The target is acylphosphatase from Methanosarcinales.

Target sequence: MKTVQIIVTGRVQGVGFRYFTVRCANDLGLCGWVRNLPDGSVETAIQGQGEKIEEMIRLLKQGPGAANVSGLEIKEIESGSEELSGFAMRF

Starting nanobody, numbered sequentially along the chain: EVQLVESGGGLVQPGRSLTLSCAASGFSISGYQMGWYRQAPGKQRELVAAIIPVYPSYADSVKGRFTISRDNAKNSIYLQMNSLRPEDTALYYCAAQSMYGSNEIYWGQGTQVTVSS

Modelled complex:
């Protein structure tokens, strides 16, 4: 069980990226959250099994059809509290 | 005018149940994550439950006791709160956040839930 923070850069806001992230995370059984950042990037925190997190990263690199992902910054972080129960959009 | 109106709060004894309702107007909830947040005195507002079309999520402290649901036809969401505890005492807010648009979030005025013997 591990938690990673990912900052996704590119044309990733206003293109359904957050909903894509929620859908993928739920299909993989991952918990966490996703939000838009003021600088145009998307931030997500993802908790679960390492193998599922690796698959999630692969999916985030693709993004939904309207997105253009130019980069991912990945950082393992210490597990949070109850905020990682289920997967939802945050502000 | 966008509006979220909560109802169903009240004073109840521990172990009892309440159902909160939130009616939305001025927009369709079908394009939004809908959620319930709560704020107890002296604490920050925290997410209780959220639902993105078919995916509910819950704070660990309420999982198994609370159920969020949405009815797109009535443009409303609900929070069924069972086995209420004194620590569930808070002002409960309905919130809507667009799945596809800006980071803008709409808030209701809140409905008070007080759990006390």
């Amino acid at each position: 069980m591990k938690t990673v923070q990912i900052i996704v850069t590119g044309r990733v806001q206003g293109v359904g990226f957050r909903y894509f992230t929620v859908r993928c995370a739920n299909d993989l059984g991952l918990c966490g959250w996703v939000r838009n950042l003021p600088d145009g990037s998307v931030e997500t925190a993802i908790q679960g099994q390492g193998e599922k997190i690796e698959e999630m990263i692969r999916l985030l690199k693709q993004g939904p059809g309207a997105a253009n992902v130019s980069g991912l910054e990945i950082k393992e972080i210490e597990s949070g509290s109850e905020e990682l129960s289920g997967f939802a959009m945050r502000f | 005018e966008v509006q979220l109106v909560e109802s169903g709060g009240g004073l109840v004894q521990p172990g009892r149940s309440l159902t909160l309702s939130c009616a939305a107007s001025g927009f369709s909830i079908s394009g939004y994550q809908m959620g319930w947040y709560r704020q107890a005195p002296g604490k920050q507002r925290e997410l209780v439950a959220a639902i993105i079309p078919v995916y509910p999520s819950y704070a660990d402290s309420v999982k198994g006791r609370f159920t969020i649901s949405r009815d797109n036809a009535k443009n409303s969401i609900y929070l069924q709160m069972n086995s209420l505890r004194p620590e569930d005492t808070a002002l409960y807010y309905c919130a809507a956040q667009s799945m596809y648009g800006s980071n803008e979030i709409y808030w209701g005025q809140g409905t008070q839930v007080t759990v006390s013997s």

All structures and binding effects here are computed estimates, and none has been tested experimentally.

The first mutant combines p.Gln97Leu and p.Met99Ile in the binder's CDR3 loop, and the way I see it, the pair is a predicted gain for binding. Gln97 rests against target Met89 and hydrogen-bonds to the backbone of Arg90. Leucine gives up that bond and lies against both residues. Ile99 keeps methionine's contacts with target Tyr19 and Met89, and its backbone gains a hydrogen bond to Arg18. Branched hydrocarbon side chains may suit this greasy patch, though neither replacement can be credited alone. This becomes the working design.

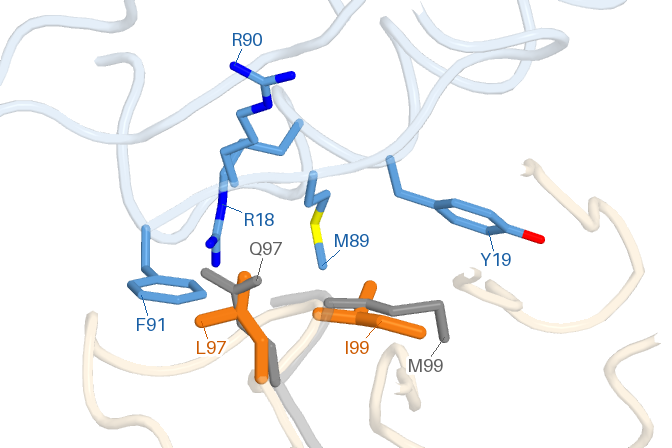
The p.Gln97Leu and p.Met99Ile replacements, with old side chains in gray, new ones in orange, and target Arg18, Tyr19, Met89, Arg90 and Phe91 in blue. Throughout, dashed lines are the polar contacts of just the one model drawn; the text counts only contacts that most of the models share.

Checked in silico, p.Gln33Phe in CDR1 looks like a major binder downgrade. Gln33 sits against target Met89 and hydrogen-bonds to its backbone. Phenylalanine's ring cannot make that bond, and the mutant has no reliably modeled position on the target. The working design keeps Gln33.

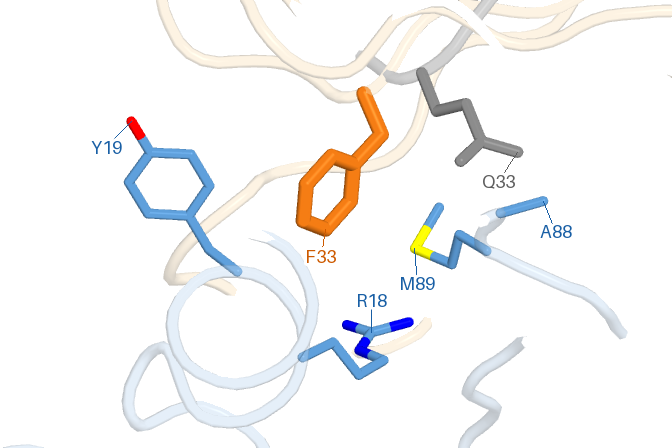
The p.Gln33Phe replacement beside target Arg18, Tyr19, Ala88 and Met89.

If p.Gln33Trp is applied instead, binding is predicted to go down sharply. Again, no convincing complex emerges. Tryptophan has a hydrogen-bond donor, but its large, rigid ring probably cannot meet the backbone of target Met89 as glutamine's slender amide does. Gln33 stays.

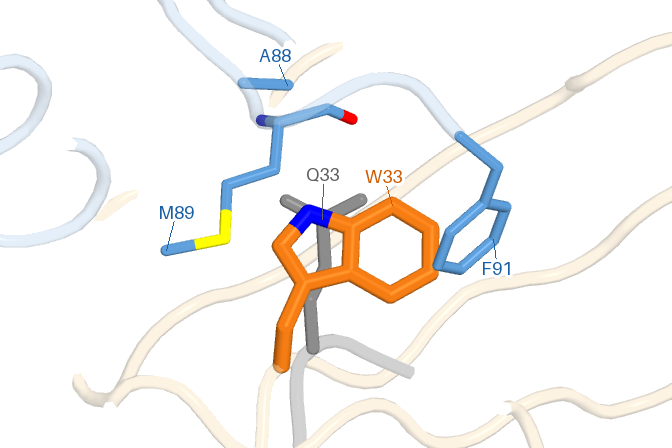
The p.Gln33Trp replacement with target Ala88, Met89 and Phe91.

Probably, p.Ser57Met in CDR2 leaves the binder holding the target less tightly, going by the prediction. Ser57 lies against target Gly86, and methionine keeps that contact while reaching Ala88. Elsewhere, however, binder Leu47 loses target Leu84 and binder Tyr55 loses target Val22. A longer side chain at this close approach may nudge the surfaces apart, so the working design retains serine.

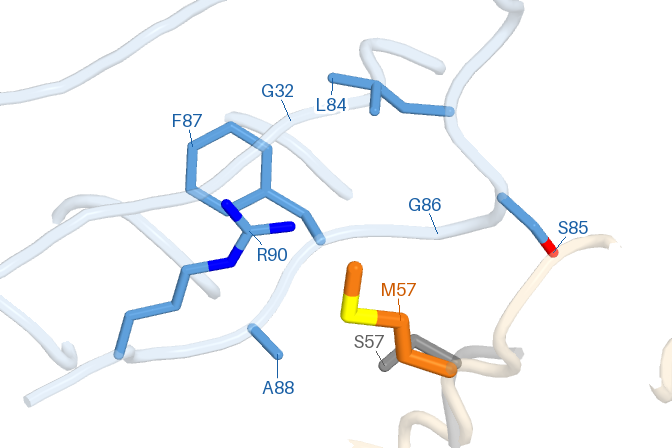
The p.Ser57Met replacement along the target stretch from Leu84 to Ala88.

The way I see it, pairing p.Ile52Phe with p.Tyr55Phe in CDR2 is a predicted loss for binding. Phe52 meets the same target residues as isoleucine: Tyr19, Val22 and Met89. Phe55, lacking tyrosine's hydroxyl, keeps Asn26 on the target helix but lets go of Val22 and Arg23. Binder Gln33 picks up target Ala88, while binder Tyr100 loses target Gly16. Either the extra bulk or the missing hydroxyl could be responsible, and neither replacement is kept.

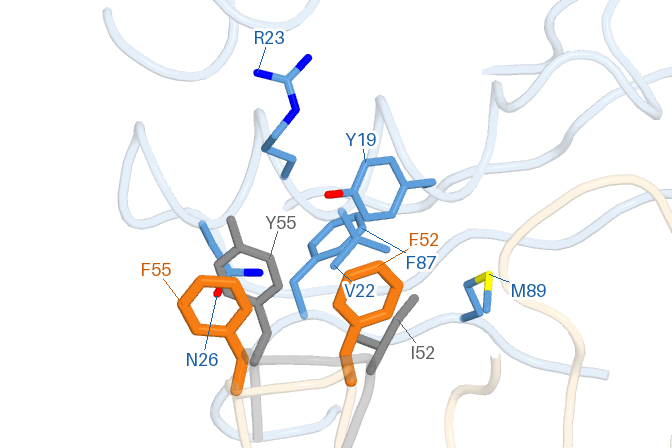
The p.Ile52Phe and p.Tyr55Phe replacements with target Tyr19, Val22, Arg23, Asn26 and Met89.

Checked in silico, p.Ile105Leu in CDR3 looks like a binder upgrade. Both side chains press against target Phe91, so the contacts alone do not explain the gain. Leucine is the same size but branches farther from the backbone, which may let it fit the aromatic ring more comfortably. Leu105 joins the working design.

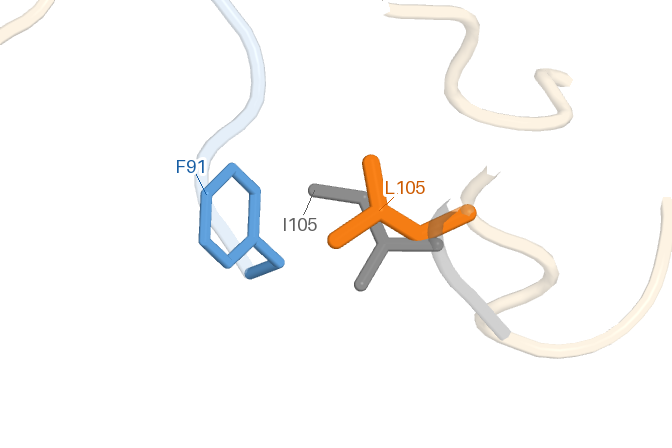
The p.Ile105Leu replacement next to target Phe91.

If p.Ser102Val is applied to CDR3, binding is expected to go up. Ser102 only grazes target Arg18, whereas Val102 hydrogen-bonds to target Asn36. That bond comes from the binder's backbone, so valine may help indirectly, by favoring a loop shape that presents the main chain to the target. Val102 is carried forward.

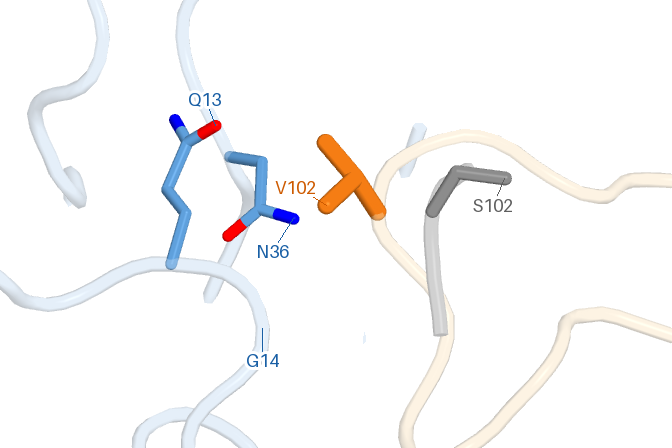
The p.Ser102Val replacement with target Gln13, Gly14 and Asn36.

Probably, p.Leu97Glu together with p.Leu105Thr leaves the binder attached far less tightly, according to the modeling. In the working design, Leu97 touches target Met89, Arg90 and Phe91. Glutamate loses Arg90 but forms a salt bridge with Arg18, while Thr105 remains against Phe91. Binder Val102 also loses its bond to target Asn36. My reading is that the salt bridge cannot repay the cost of putting polar groups on a hydrophobic patch, though the two effects are not separated. Both leucines stay.

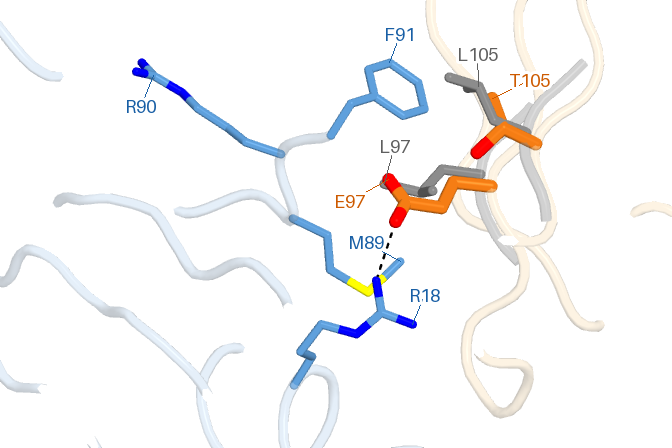
The p.Leu97Glu and p.Leu105Thr replacements with target Arg18, Met89, Arg90 and Phe91.

The way I see it, p.Asn103His in CDR3 is a large predicted loss for binding. Asn103 only brushes target Asn36 in the working design, yet the histidine mutant cannot be placed on the target with confidence. So faint a contact does not explain the result, although the bigger ring might disturb the loop's shape. Asn103 is retained.

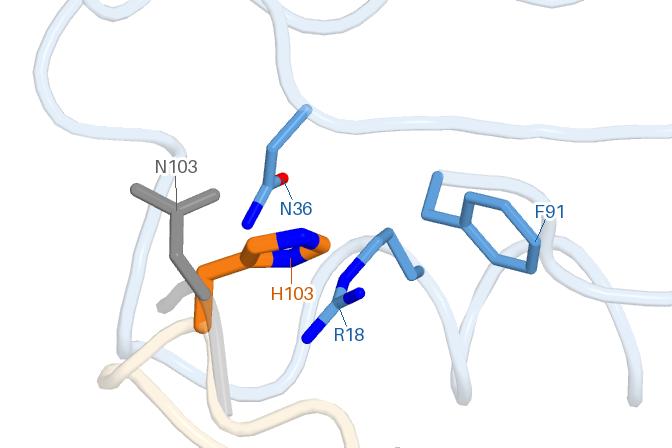
The p.Asn103His replacement overlaid on the earlier design's pose, with target Arg18, Asn36 and Phe91.

Checked in silico, p.Pro53Gly in CDR2 looks like an upgrade. Proline and glycine alike make only glancing contact with target Tyr19. Elsewhere, binder Ile52 loses target Val22, and the negative charge of binder Asp60 no longer sits close to that of target Glu83, a pairing that appeared with the first mutant. Glycine's flexibility may let the binder settle with less strain and less repulsion. The working design takes Gly53.

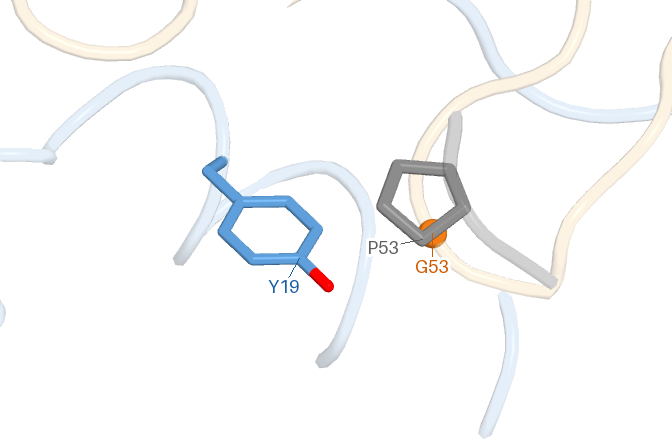
The p.Pro53Gly replacement near target Tyr19.

If p.Ile52Asp and p.Ala59Gly are applied to CDR2, predicted binding goes down steeply. Ile52 nestles against target Tyr19 and Met89, while Ala59 scarcely reaches Glu83 and Leu84. The mutant yields no trustworthy complex. Burying a charge on a hydrophobic surface is a plausible cause, but the added glycine could also loosen the backbone. Both replacements are dropped.

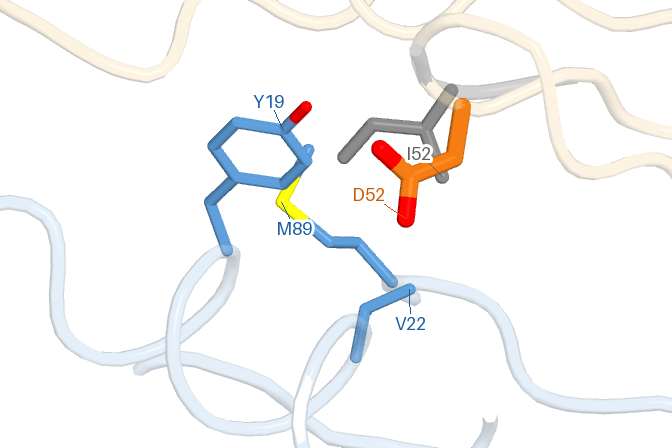
The p.Ile52Asp replacement overlaid on the earlier design's pose, with target Tyr19, Val22 and Met89.

Probably, p.Ser57Ile plus p.Ser98Trp leaves the binder with a much weaker predicted grip. Ser57 sits against target Gly86, and the backbone of Ser98 in CDR3 hydrogen-bonds to target Arg18. With both serines enlarged, the binder's placement becomes too uncertain to read new contacts. Crowding at either site could explain it, and the working design keeps both serines.

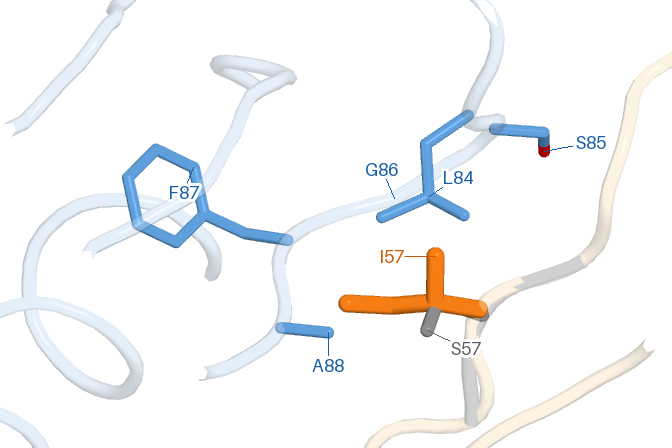
The p.Ser57Ile replacement overlaid on the earlier design's pose, beside target residues Leu84 through Ala88.

The way I see it, combining p.Ser98Glu and p.Tyr100Leu in CDR3 is a loss for modeled binding. Glu98 preserves the backbone bond to target Arg18. Tyr100 lies against target Gly16, but leucine only skims Gly14 and Gly16, and binder Val102 loses a contact with target Gln13. A flat ring may cover this glycine-rich loop better, although the glutamate could share the blame. Neither is adopted.

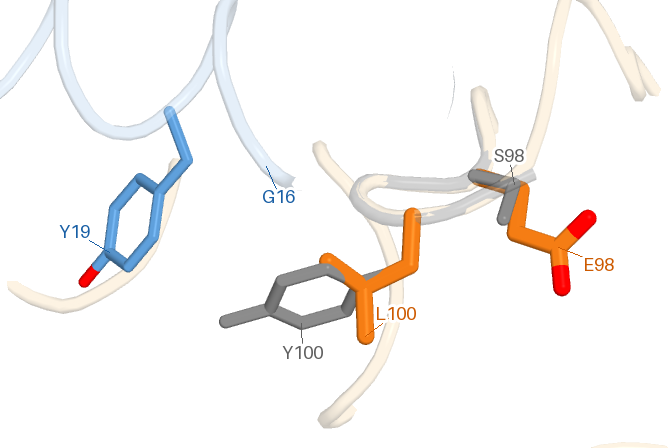
The p.Ser98Glu and p.Tyr100Leu replacements with target Gly16 and Tyr19.

Checked in silico, p.Ser98Ile on its own looks like a severe downgrade. Serine bonds to target Arg18 through its backbone, which isoleucine could do in principle, yet no dependable binding arrangement appears. Since flexible glutamate preserves that bond, the trouble may be hydrophobic bulk close to the main chain, distorting the loop. Ser98 remains.

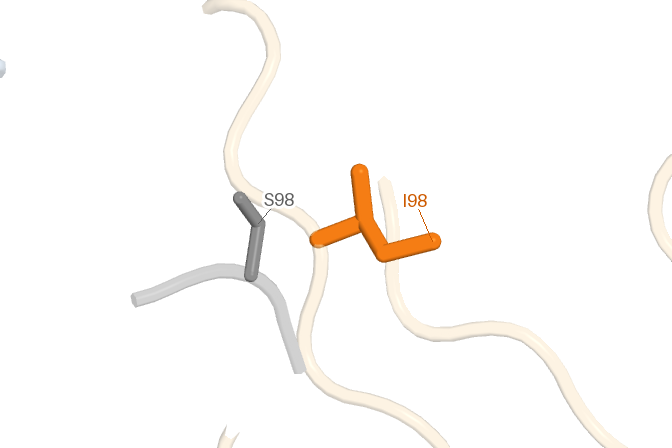
The p.Ser98Ile replacement overlaid on the earlier design's pose, with no target residue close enough to draw.

If p.Gln33Ile is applied to CDR1, binding is predicted to fall a long way. Isoleucine's side chain cannot supply glutamine's hydrogen bond to the backbone of target Met89, and the modeled complex is unreliable. A modestly sized side chain thus fares like the aromatic ones, which suggests that the bond matters and bulk is not the whole story. Gln33 is kept.

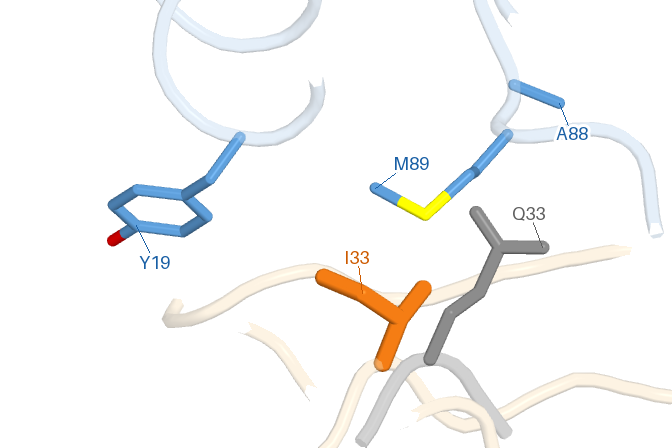
The p.Gln33Ile replacement with target Tyr19, Ala88 and Met89.

Probably, p.Ile52Arg with p.Leu105Pro leaves the binder holding on far less tightly, as computed. Ile52 normally meets target Tyr19 and Met89, and Leu105 meets Phe91, but the mutant finds no credible fit. Arginine brings a long, charged side chain to a hydrophobic site, and proline constrains the backbone while offering less surface to the ring. Either could be enough, and both are discarded.

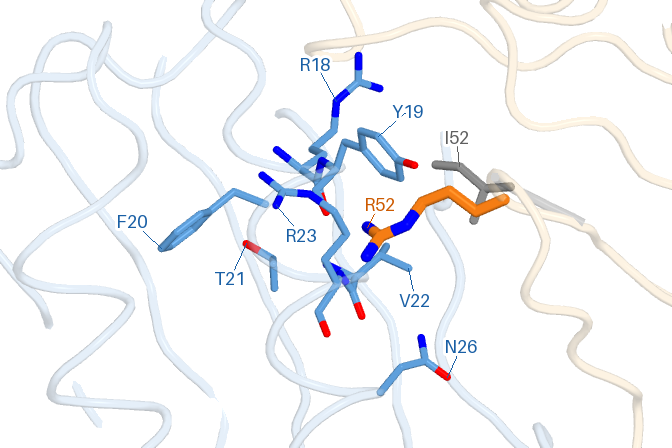
The p.Ile52Arg replacement overlaid on the earlier design's pose, with target residues including Arg18, Tyr19, Val22, Arg23 and Asn26.

The best design overall carries p.Pro53Gly, p.Gln97Leu, p.Met99Ile, p.Ser102Val and p.Ile105Leu. It ranks far above the starting nanobody in predicted binding, and its interface is modeled with confidence.

Final sequence: EVQLVESGGGLVQPGRSLTLSCAASGFSISGYQMGWYRQAPGKQRELVAAIIGVYPSYADSVKGRFTISRDNAKNSIYLQMNSLRPEDTALYYCAALSIYGVNELYWGQGTQVTVSS

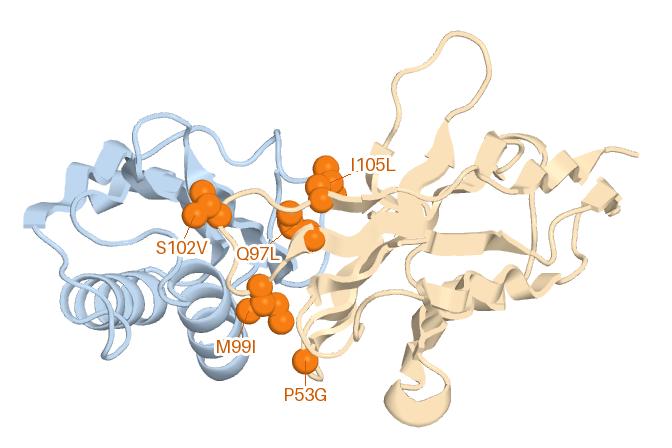
The whole final complex, with the target in pale blue, the binder in pale orange and the side chains that differ from the start as orange spheres.

For this target, the predictions favor a binder that covers Tyr19, Met89 and Phe91 with medium-sized hydrophobic side chains. On the binder, that means isoleucine at 52 and 99 and leucine at 97 and 105, with framework Tyr37 and Trp107 also meeting target Phe91. Tyrosine appears to suit binder position 55, against the target helix, and position 100, against target Gly16, although the evidence for both comes from paired replacements.

Around that core, the predictions favor hydrogen bonds involving the main chain. Binder Gln33 reaches the backbone of target Met89. The CDR3 backbone meets target Arg18 at positions 98, 99 and 101, and target Asn36 at 102, while binder Tyr58 and Asp60 pair backbone to backbone with target Ser85 and Glu83. Gly53, Ser57, Ser98, Val102 and Asn103 are the preferred supporting residues on the binder, perhaps because they let its loops sit close in a suitable shape.

The changes to avoid on the binder are hydrophobic substitutes for Gln33, bulkier side chains at 57, 98 or 103 and, judging from paired replacements, charge at 52 or 97 and threonine or proline at 105. An added contact, even a salt bridge, does not by itself improve predicted binding when the surrounding fit suffers.